Biochemist: The target is a DUF1707 SHOCT-like domain-containing protein from Catenulispora: MSESTGHPLQRVSHDDREMAAERLRAAAGDGRISLEELDRRLGAAFTAATYADLESVTADLPPTAVELVAAEANGRPLRFAVSGGSVDRFGEWEIPGRIDLELNRATSTLDFRASVVPATGLHIEIHARRSRIRLLVSPDTYVDLDSLGRHGATVADRYARSGSARELHAIRVTGDLYDGSLRVFRRPFQMF

The starting nanobody, numbered sequentially along its chain, is: QVQLQESGGGLVQPGGSLRLSCAASGRTFSSDAMSWFRQAPGKEREFVAVAGGGGGSPFYADSVQGRFTVSRDDAKNTVYLQMNSLKPEDTAVYYCAIRRSFGYGFYGEYWGQGTQVTVSA

The two are predicted to dock like this:
Amino acid sequence: MSESTGHPLQRVSHDDREMAAERLRAAAGDGRISLEELDRRLGAAFTAATYADLESVTADLPPTAVELVAAEANGRPLRFAVSGGSVDRFGEWEIPGRIDLELNRATSTLDFRASVVPATGLHIEIHARRSRIRLLVSPDTYVDLDSLGRHGATVADRYARSGSARELHAIRVTGDLYDGSLRVFRRPFQMF
Amino acid sequence: QVQLQESGGGLVQPGGSLRLSCAASGRTFSSDAMSWFRQAPGKEREFVAVAGGGGGSPFYADSVQGRFTVSRDDAKNTVYLQMNSLKPEDTAVYYCAIRRSFGYGFYGEYWGQGTQVTVSA
């Protein structure tokens, strides 16, 4: 967990304001907001003083692929923290080089079948209790589970293939899973 | 560990009111922009409102504008959603969320478990 994340009342830089402006412009281009709304929100973004201001101005909009790619280029993880609910990703989504999952009595399904794992690989760091994690992968994806702590948890990849964590597009899973389960699904008709 | 905990949901008649709470713990979130989302059965999760951090202005989805009000108690690290004039289409699980997108640490999403609101016709 990085300690370099800004405090919500910390003052933003001009580069921070430009990042928020790009999310707003992308939303207008996708038709999520009108051009009139874009103009108003750009005004708010460029006068924003704090990180909390920028989050408020963009609260109803997803991050752009550019934002996520830029985070990966700087070594930033994509982090999800969920208690009692779920976080799922299906279909086409931008896959970073690192995902951190913090789960408590929660479920998470991450589908990599329609999206490309980076050539340099994906590292998933898990800190979870009483949680169910499902990784949906293509049949030829190597998934390295050897370093995942399995404190009372079920960890399974029934149709696992052999390989190396150094091969292109590999997924490596580390961290600690207390109770619950992590399962890898590879077959089109496999129930999950 | 970081936790967001929603409460205050329940069963209510059309035209009624409910007040939801979202308490955050584990890290300093007392001044973050805190959002409410909802998800009806078979539908995608949708934005409802955001309580701005540091005295910032709230924003509301068009479907709830004028009926819902967000407020916050930063000393208690808690955000509230006052829901008035409830309609059957407001029936959903309501989630509290914090997003941290800007800065040089990470991109993060923090979600609670949700609280059920049911408006019966």

Structural biologist: Every structure and every gain or loss in binding here is computed rather than measured.

Biochemist: What does R27Y/A33Y/G53M do to the nanobody?

Structural biologist: In CDR1, R27 grazes target E3 and A33 grazes target A52, E55 and S56, while G53 in CDR2 lies near target A52 and S56. Predicted binding is much weaker, with no reliable placement of the binder. Positions 33 and 53 may lack room for these larger side chains.

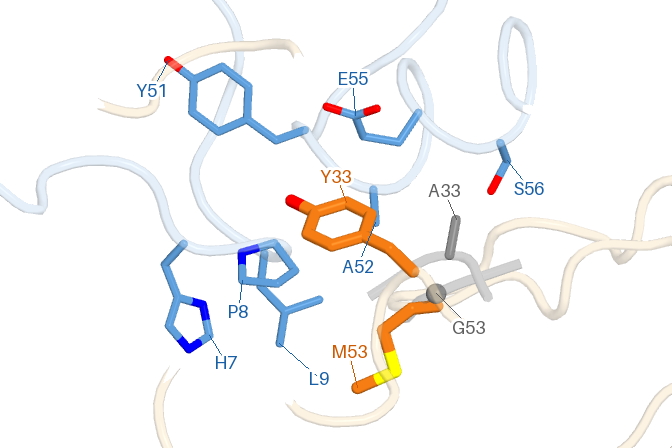
Changes A33Y/G53M near target A52, E55 and S56, with old side chains gray, new ones orange and target residues blue. Only one of the repeated predictions is pictured each time, with dashes for its possible hydrogen bonds; the text follows the consensus of the predictions, so the two can differ.

Biochemist: How about S31W/G103L/Y107M?

Structural biologist: S31 in CDR1 contacts target L9. In CDR3, G103 skims target D16, Y51 and R76, and Y107 rests against target P63, L68 and L78, with backbone hydrogen bonds to P77 and R79. The variant is predicted to diminish binding greatly. W31 and L103 add contacts near the target's N-terminus, but M107 loses target L68 and the P77 bond. A flexible chain may replace the ring poorly.

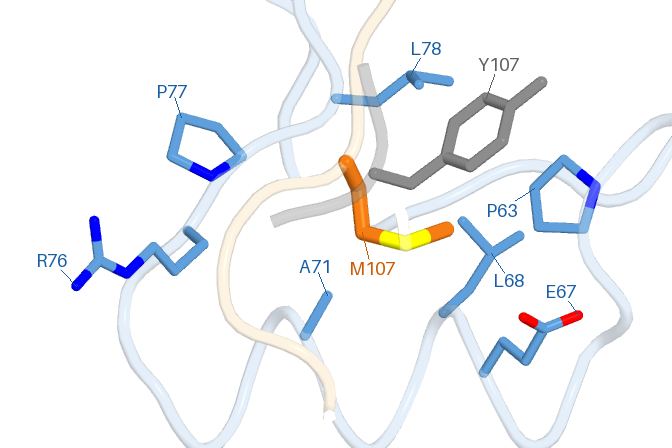
Y107M among target P63, E67, L68, A71 and L78.

Biochemist: And V50Y/G53F/F102W?

Structural biologist: V50 in CDR2 contacts target S56 and A59, with binder G53 nearby. F102 in CDR3 nestles among target M19, A20, Y51, L54 and E55. Predicted binding is weaker. All three new rings add contacts, but the backbone bonds from binder 101 and 102 to target E55 disappear, suggesting that the bulk unseats the loop.

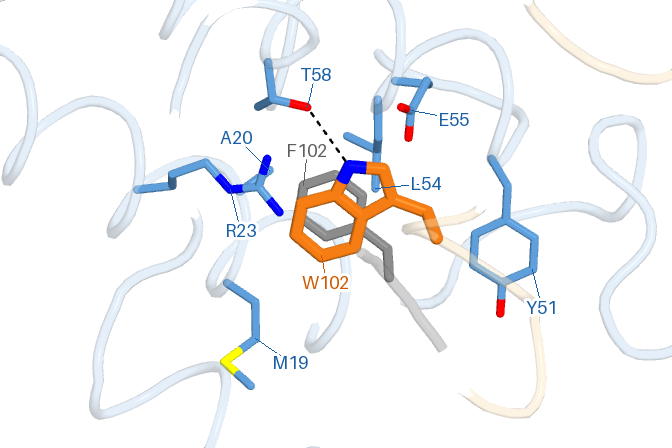
F102W among target M19, A20, R23, Y51, L54 and E55.

Biochemist: What happens with A33S/F102S/Y104G?

Structural biologist: A33 borders the target helix carrying E55, F102 fills its largely hydrophobic pocket, and Y104 in CDR3 brushes target R76. This is predicted to diminish binding. The binder shifts and S102 leaves the pocket, probably because a small polar side chain cannot fill it.

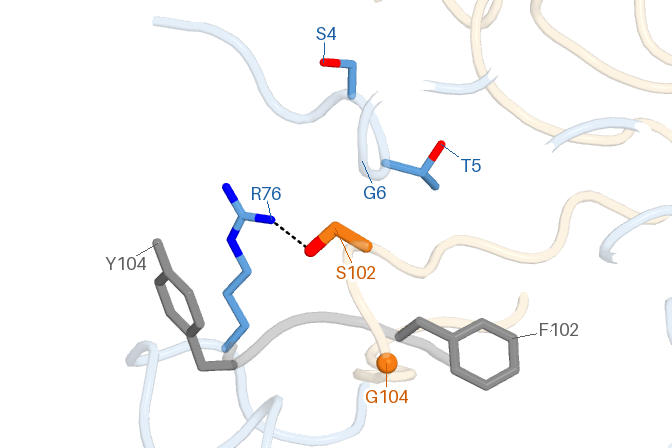
F102S/Y104G near target T5, G6 and R76, with the old binder laid onto the new pose.

Biochemist: What about F59Y/G105D?

Structural biologist: F59 in CDR2 grazes target S56, and G105 in CDR3 lightly meets target T5, R76 and P77. Predicted binding is stronger, so this becomes the parent sequence. Y59 still only grazes the target, while D105 lies against target T5 and hydrogen-bonds to its backbone. That bond may help, though neither change appears alone.

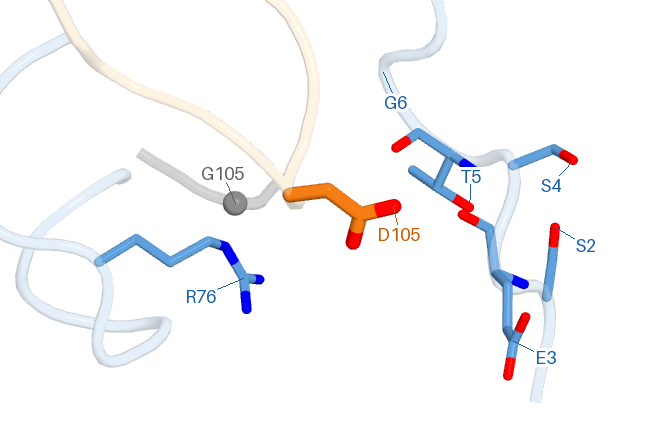
G105D beside target S4, T5, G6 and R76.

Biochemist: On that parent sequence, what does G52I/R100T/G103A do?

Structural biologist: The old contacts are all faint: G52 in CDR2 with target S56, R100 in CDR3 with target P8 and E55, and G103 with target G6, D16 and Y51. Predicted binding is far weaker, and no dependable complex emerges. The contacts don't explain it, though the glycines may allow tight turns or a close approach.

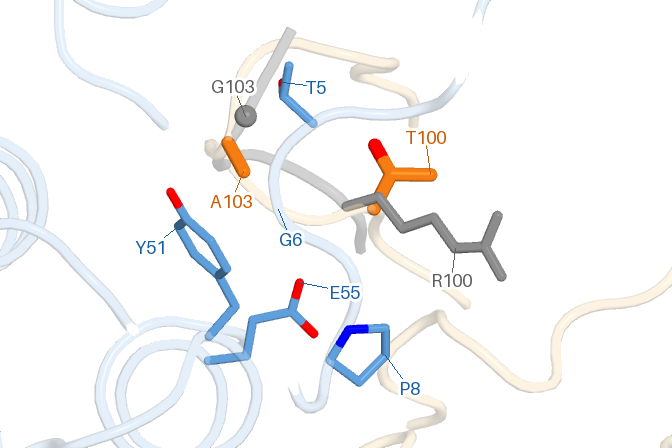
R100T/G103A near target G6, P8, Y51 and E55.

Biochemist: And G56L/D105E/Y110R?

Structural biologist: G56 in CDR2 skims target D53, D105 bonds to target T5, and Y110 in CDR3 leans on target A81. The changes are predicted to diminish binding sharply. The binder's position becomes uncertain, so lost aromatic packing at 110 is only one possible cause.

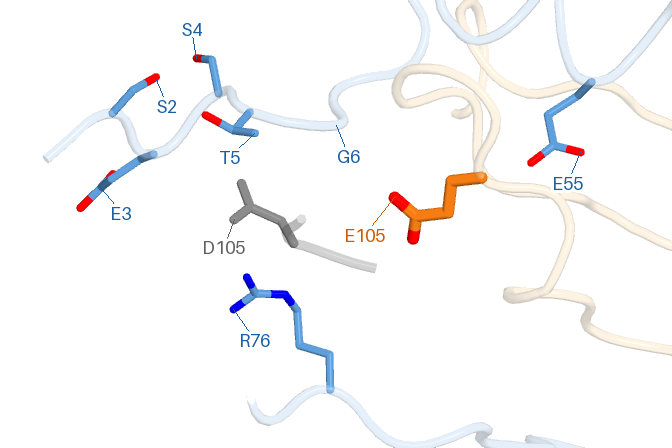
D105E near target T5, G6 and R76, with the variant laid onto the earlier pose.

Biochemist: How does Y59F/Y104G/D105G fare?

Structural biologist: Y59 grazes target S56. Y104 now contacts target T5 and N74 and makes a backbone bond to R76, while D105 holds target T5. Predicted binding is weaker. F59 meets target R41 and G104 keeps its backbone bond, but both glycines give up target T5, which may account for the decline.

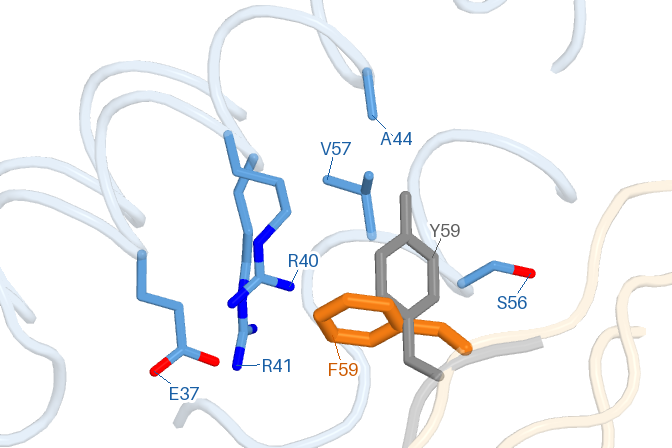
Y59F near target E37, R41 and S56.

Biochemist: What about G53P/R99K?

Structural biologist: G53 skims target A52, D53 and S56. R99 in CDR3, although near the positive target R23, forms a salt bridge with target E55 and bonds to the backbone of T58 and L61. The pair is predicted to diminish binding. P53 contacts target A52, but K99 loses those polar interactions. Lysine probably cannot reproduce arginine's spread of hydrogen-bond donors.

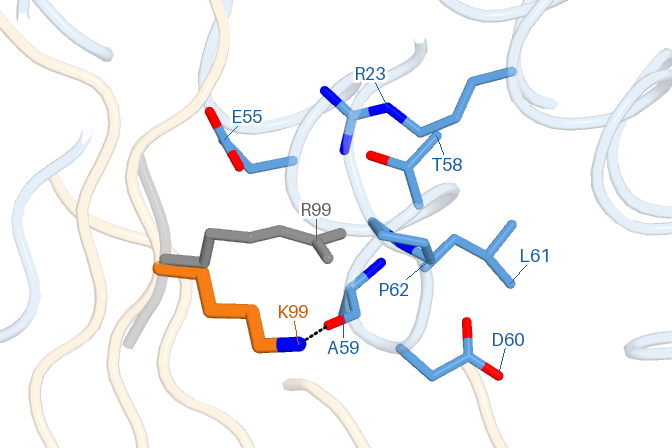
R99K near target R23, E55, T58 and L61.

Biochemist: And R99K/R100K/D105Q?

Structural biologist: R99 has that same network, R100 brushes target P8 and E55, and D105 bonds to target T5. Predicted binding is weaker. K99 again loses the network, and Q105 lets go of target T5. The repetition suggests that positive charge alone is insufficient at 99, although other changes accompany it both times.

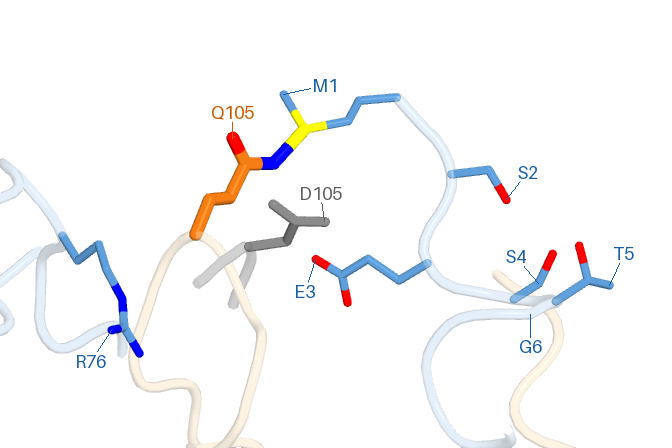
D105Q near target T5, G6 and R76.

Biochemist: What comes of R99S/S101Y/Y107G?

Structural biologist: Alongside the R99 network, S101 in CDR3 hydrogen-bonds to target R23 and E55, and Y107 sits against target P63, L68 and L78. Predicted binding is much weaker, without a trustworthy arrangement of the chains. Removing two anchors while crowding a polar site is a plausible cause.

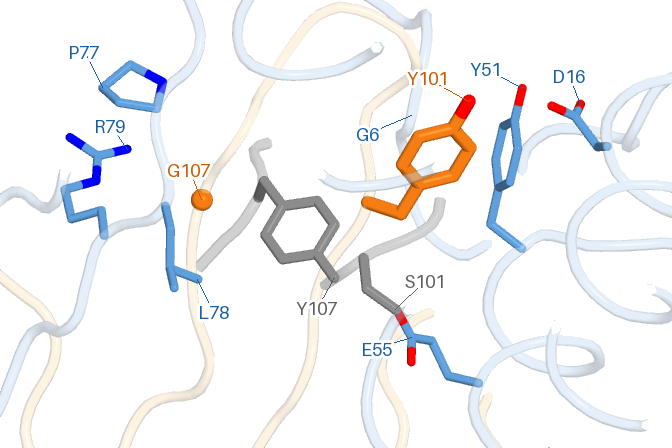
S101Y/Y107G near target Y51, E55, L78 and R79, with the variant laid onto the earlier pose.

Biochemist: How about S31T/F102S/Y104G?

Structural biologist: S31 contacts target P8 and L9, F102 occupies its pocket, and Y104 meets target T5, N74 and R76. This is predicted to diminish binding greatly. The binder shifts, T31 loses target L9, and S102 bonds to target E55 but no longer fills the pocket. Polar bonds apparently cannot make up for the buried ring.

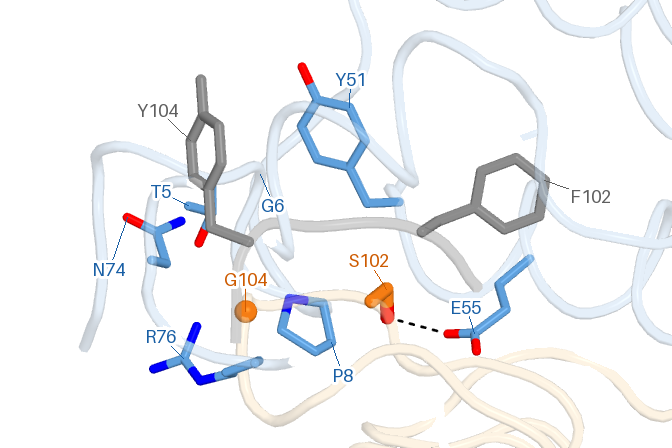
F102S/Y104G near target T5, Y51, E55 and R76.

Biochemist: What does G52S/G56V/F106W do?

Structural biologist: G52 lightly meets target S56, G56 skims target D53, and F106 in CDR3 brushes target T5 and R76. The variant is predicted to boost binding and becomes the parent sequence. S52 and the backbones of binder G55 and V56 now hydrogen-bond to target D53, while W106 lies against target P77 and R79. Either the donors around that carboxylate or the broader ring could be responsible.

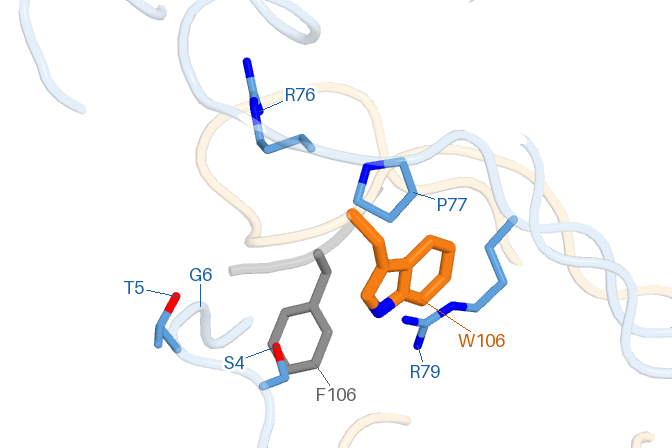
F106W near target T5, R76, P77 and R79.

Biochemist: And S52V/Y107L?

Structural biologist: S52 bonds to target D53, and Y107 contacts target L68, A71 and R76 through L78. Predicted binding is far weaker, and the binder cannot be placed reliably. Valine has no hydroxyl and leucine no flat ring, so either loss may matter.

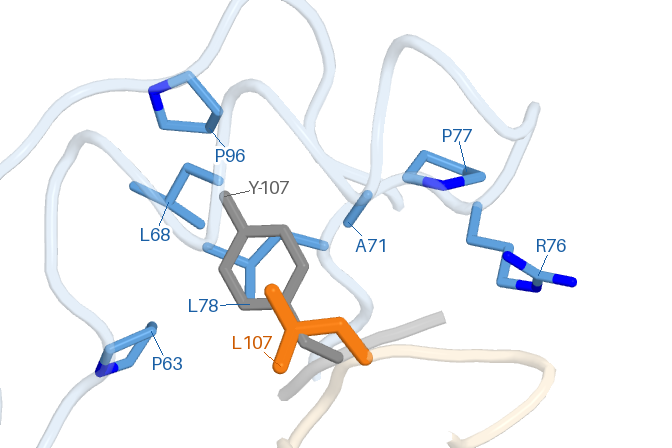
Y107L among target P63, L68, A71 and L78.

Biochemist: What about G55H/Y104G/Y107F?

Structural biologist: G55 in CDR2 bonds through its backbone to target D53, Y104 contacts target G6, H7, P8 and Y51, and Y107 sits as just described. Predicted binding is stronger, and these changes are kept. H55 retains the backbone bond, G104 sheds the tyrosine's packing, and F107 contacts target P63, L68, A71, R76 and L78. Binder R45 and G103 gain bonds to target S86 and R76, respectively. Phenylalanine may suit that mostly nonpolar patch, though its contribution isn't isolated.

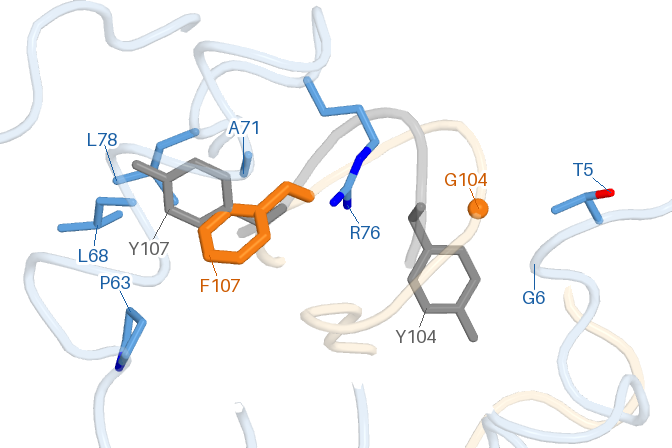
Y104G/Y107F near target G6, P63, L68, A71, R76 and L78.

Biochemist: Which design is best overall?

Structural biologist: That variant, whose predicted binding is much stronger than the starting nanobody's. It carries G52S/G55H/G56V/F59Y/Y104G/G105D/F106W/Y107F: QVQLQESGGGLVQPGGSLRLSCAASGRTFSSDAMSWFRQAPGKEREFVAVASGGHVSPYYADSVQGRFTVSRDDAKNTVYLQMNSLKPEDTAVYYCAIRRSFGGDWFGEYWGQGTQVTVSA

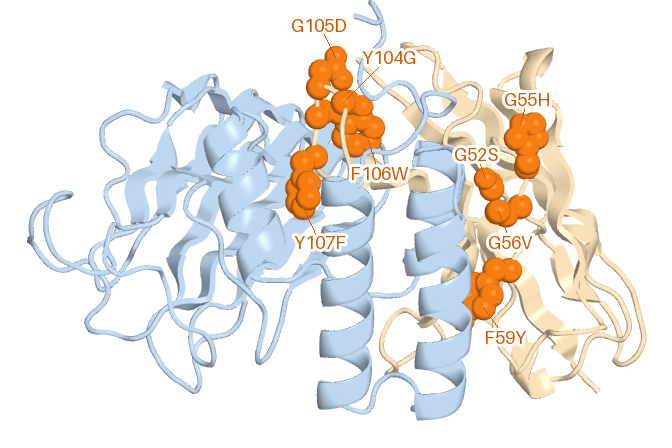
The final complex, with the target pale blue, the binder pale orange and side chains that differ from the start as orange spheres.

Biochemist: So what does this target want from a binder?

Structural biologist: The predictions favor two aromatic anchors in CDR3: phenylalanine at 102, among target M19, A20, Y51 and L54, and phenylalanine or tyrosine at 107, against target L68 and L78. They also favor arginine at 99 to reach the target backbone and a small polar serine at 101. Binder E109 and framework W111 pair backbone to backbone with the target strand at R79 and A81, and E109 forms a salt bridge with target R89.

In CDR2, the favored design presents S52 and the backbone of 55 and 56 to target D53, and Y59 ends up bonding to target E37 and R41. The ring at binder 104 appears dispensable in this setting, and D105 and W106 make no notable final contacts, so their roles are less certain.

Changes to avoid, judging from variants that each carry several, are serine or tryptophan at 102, nonaromatic residues at 107, replacements for R99, branched hydrophobic residues at 52, and methionine, phenylalanine or proline at 53.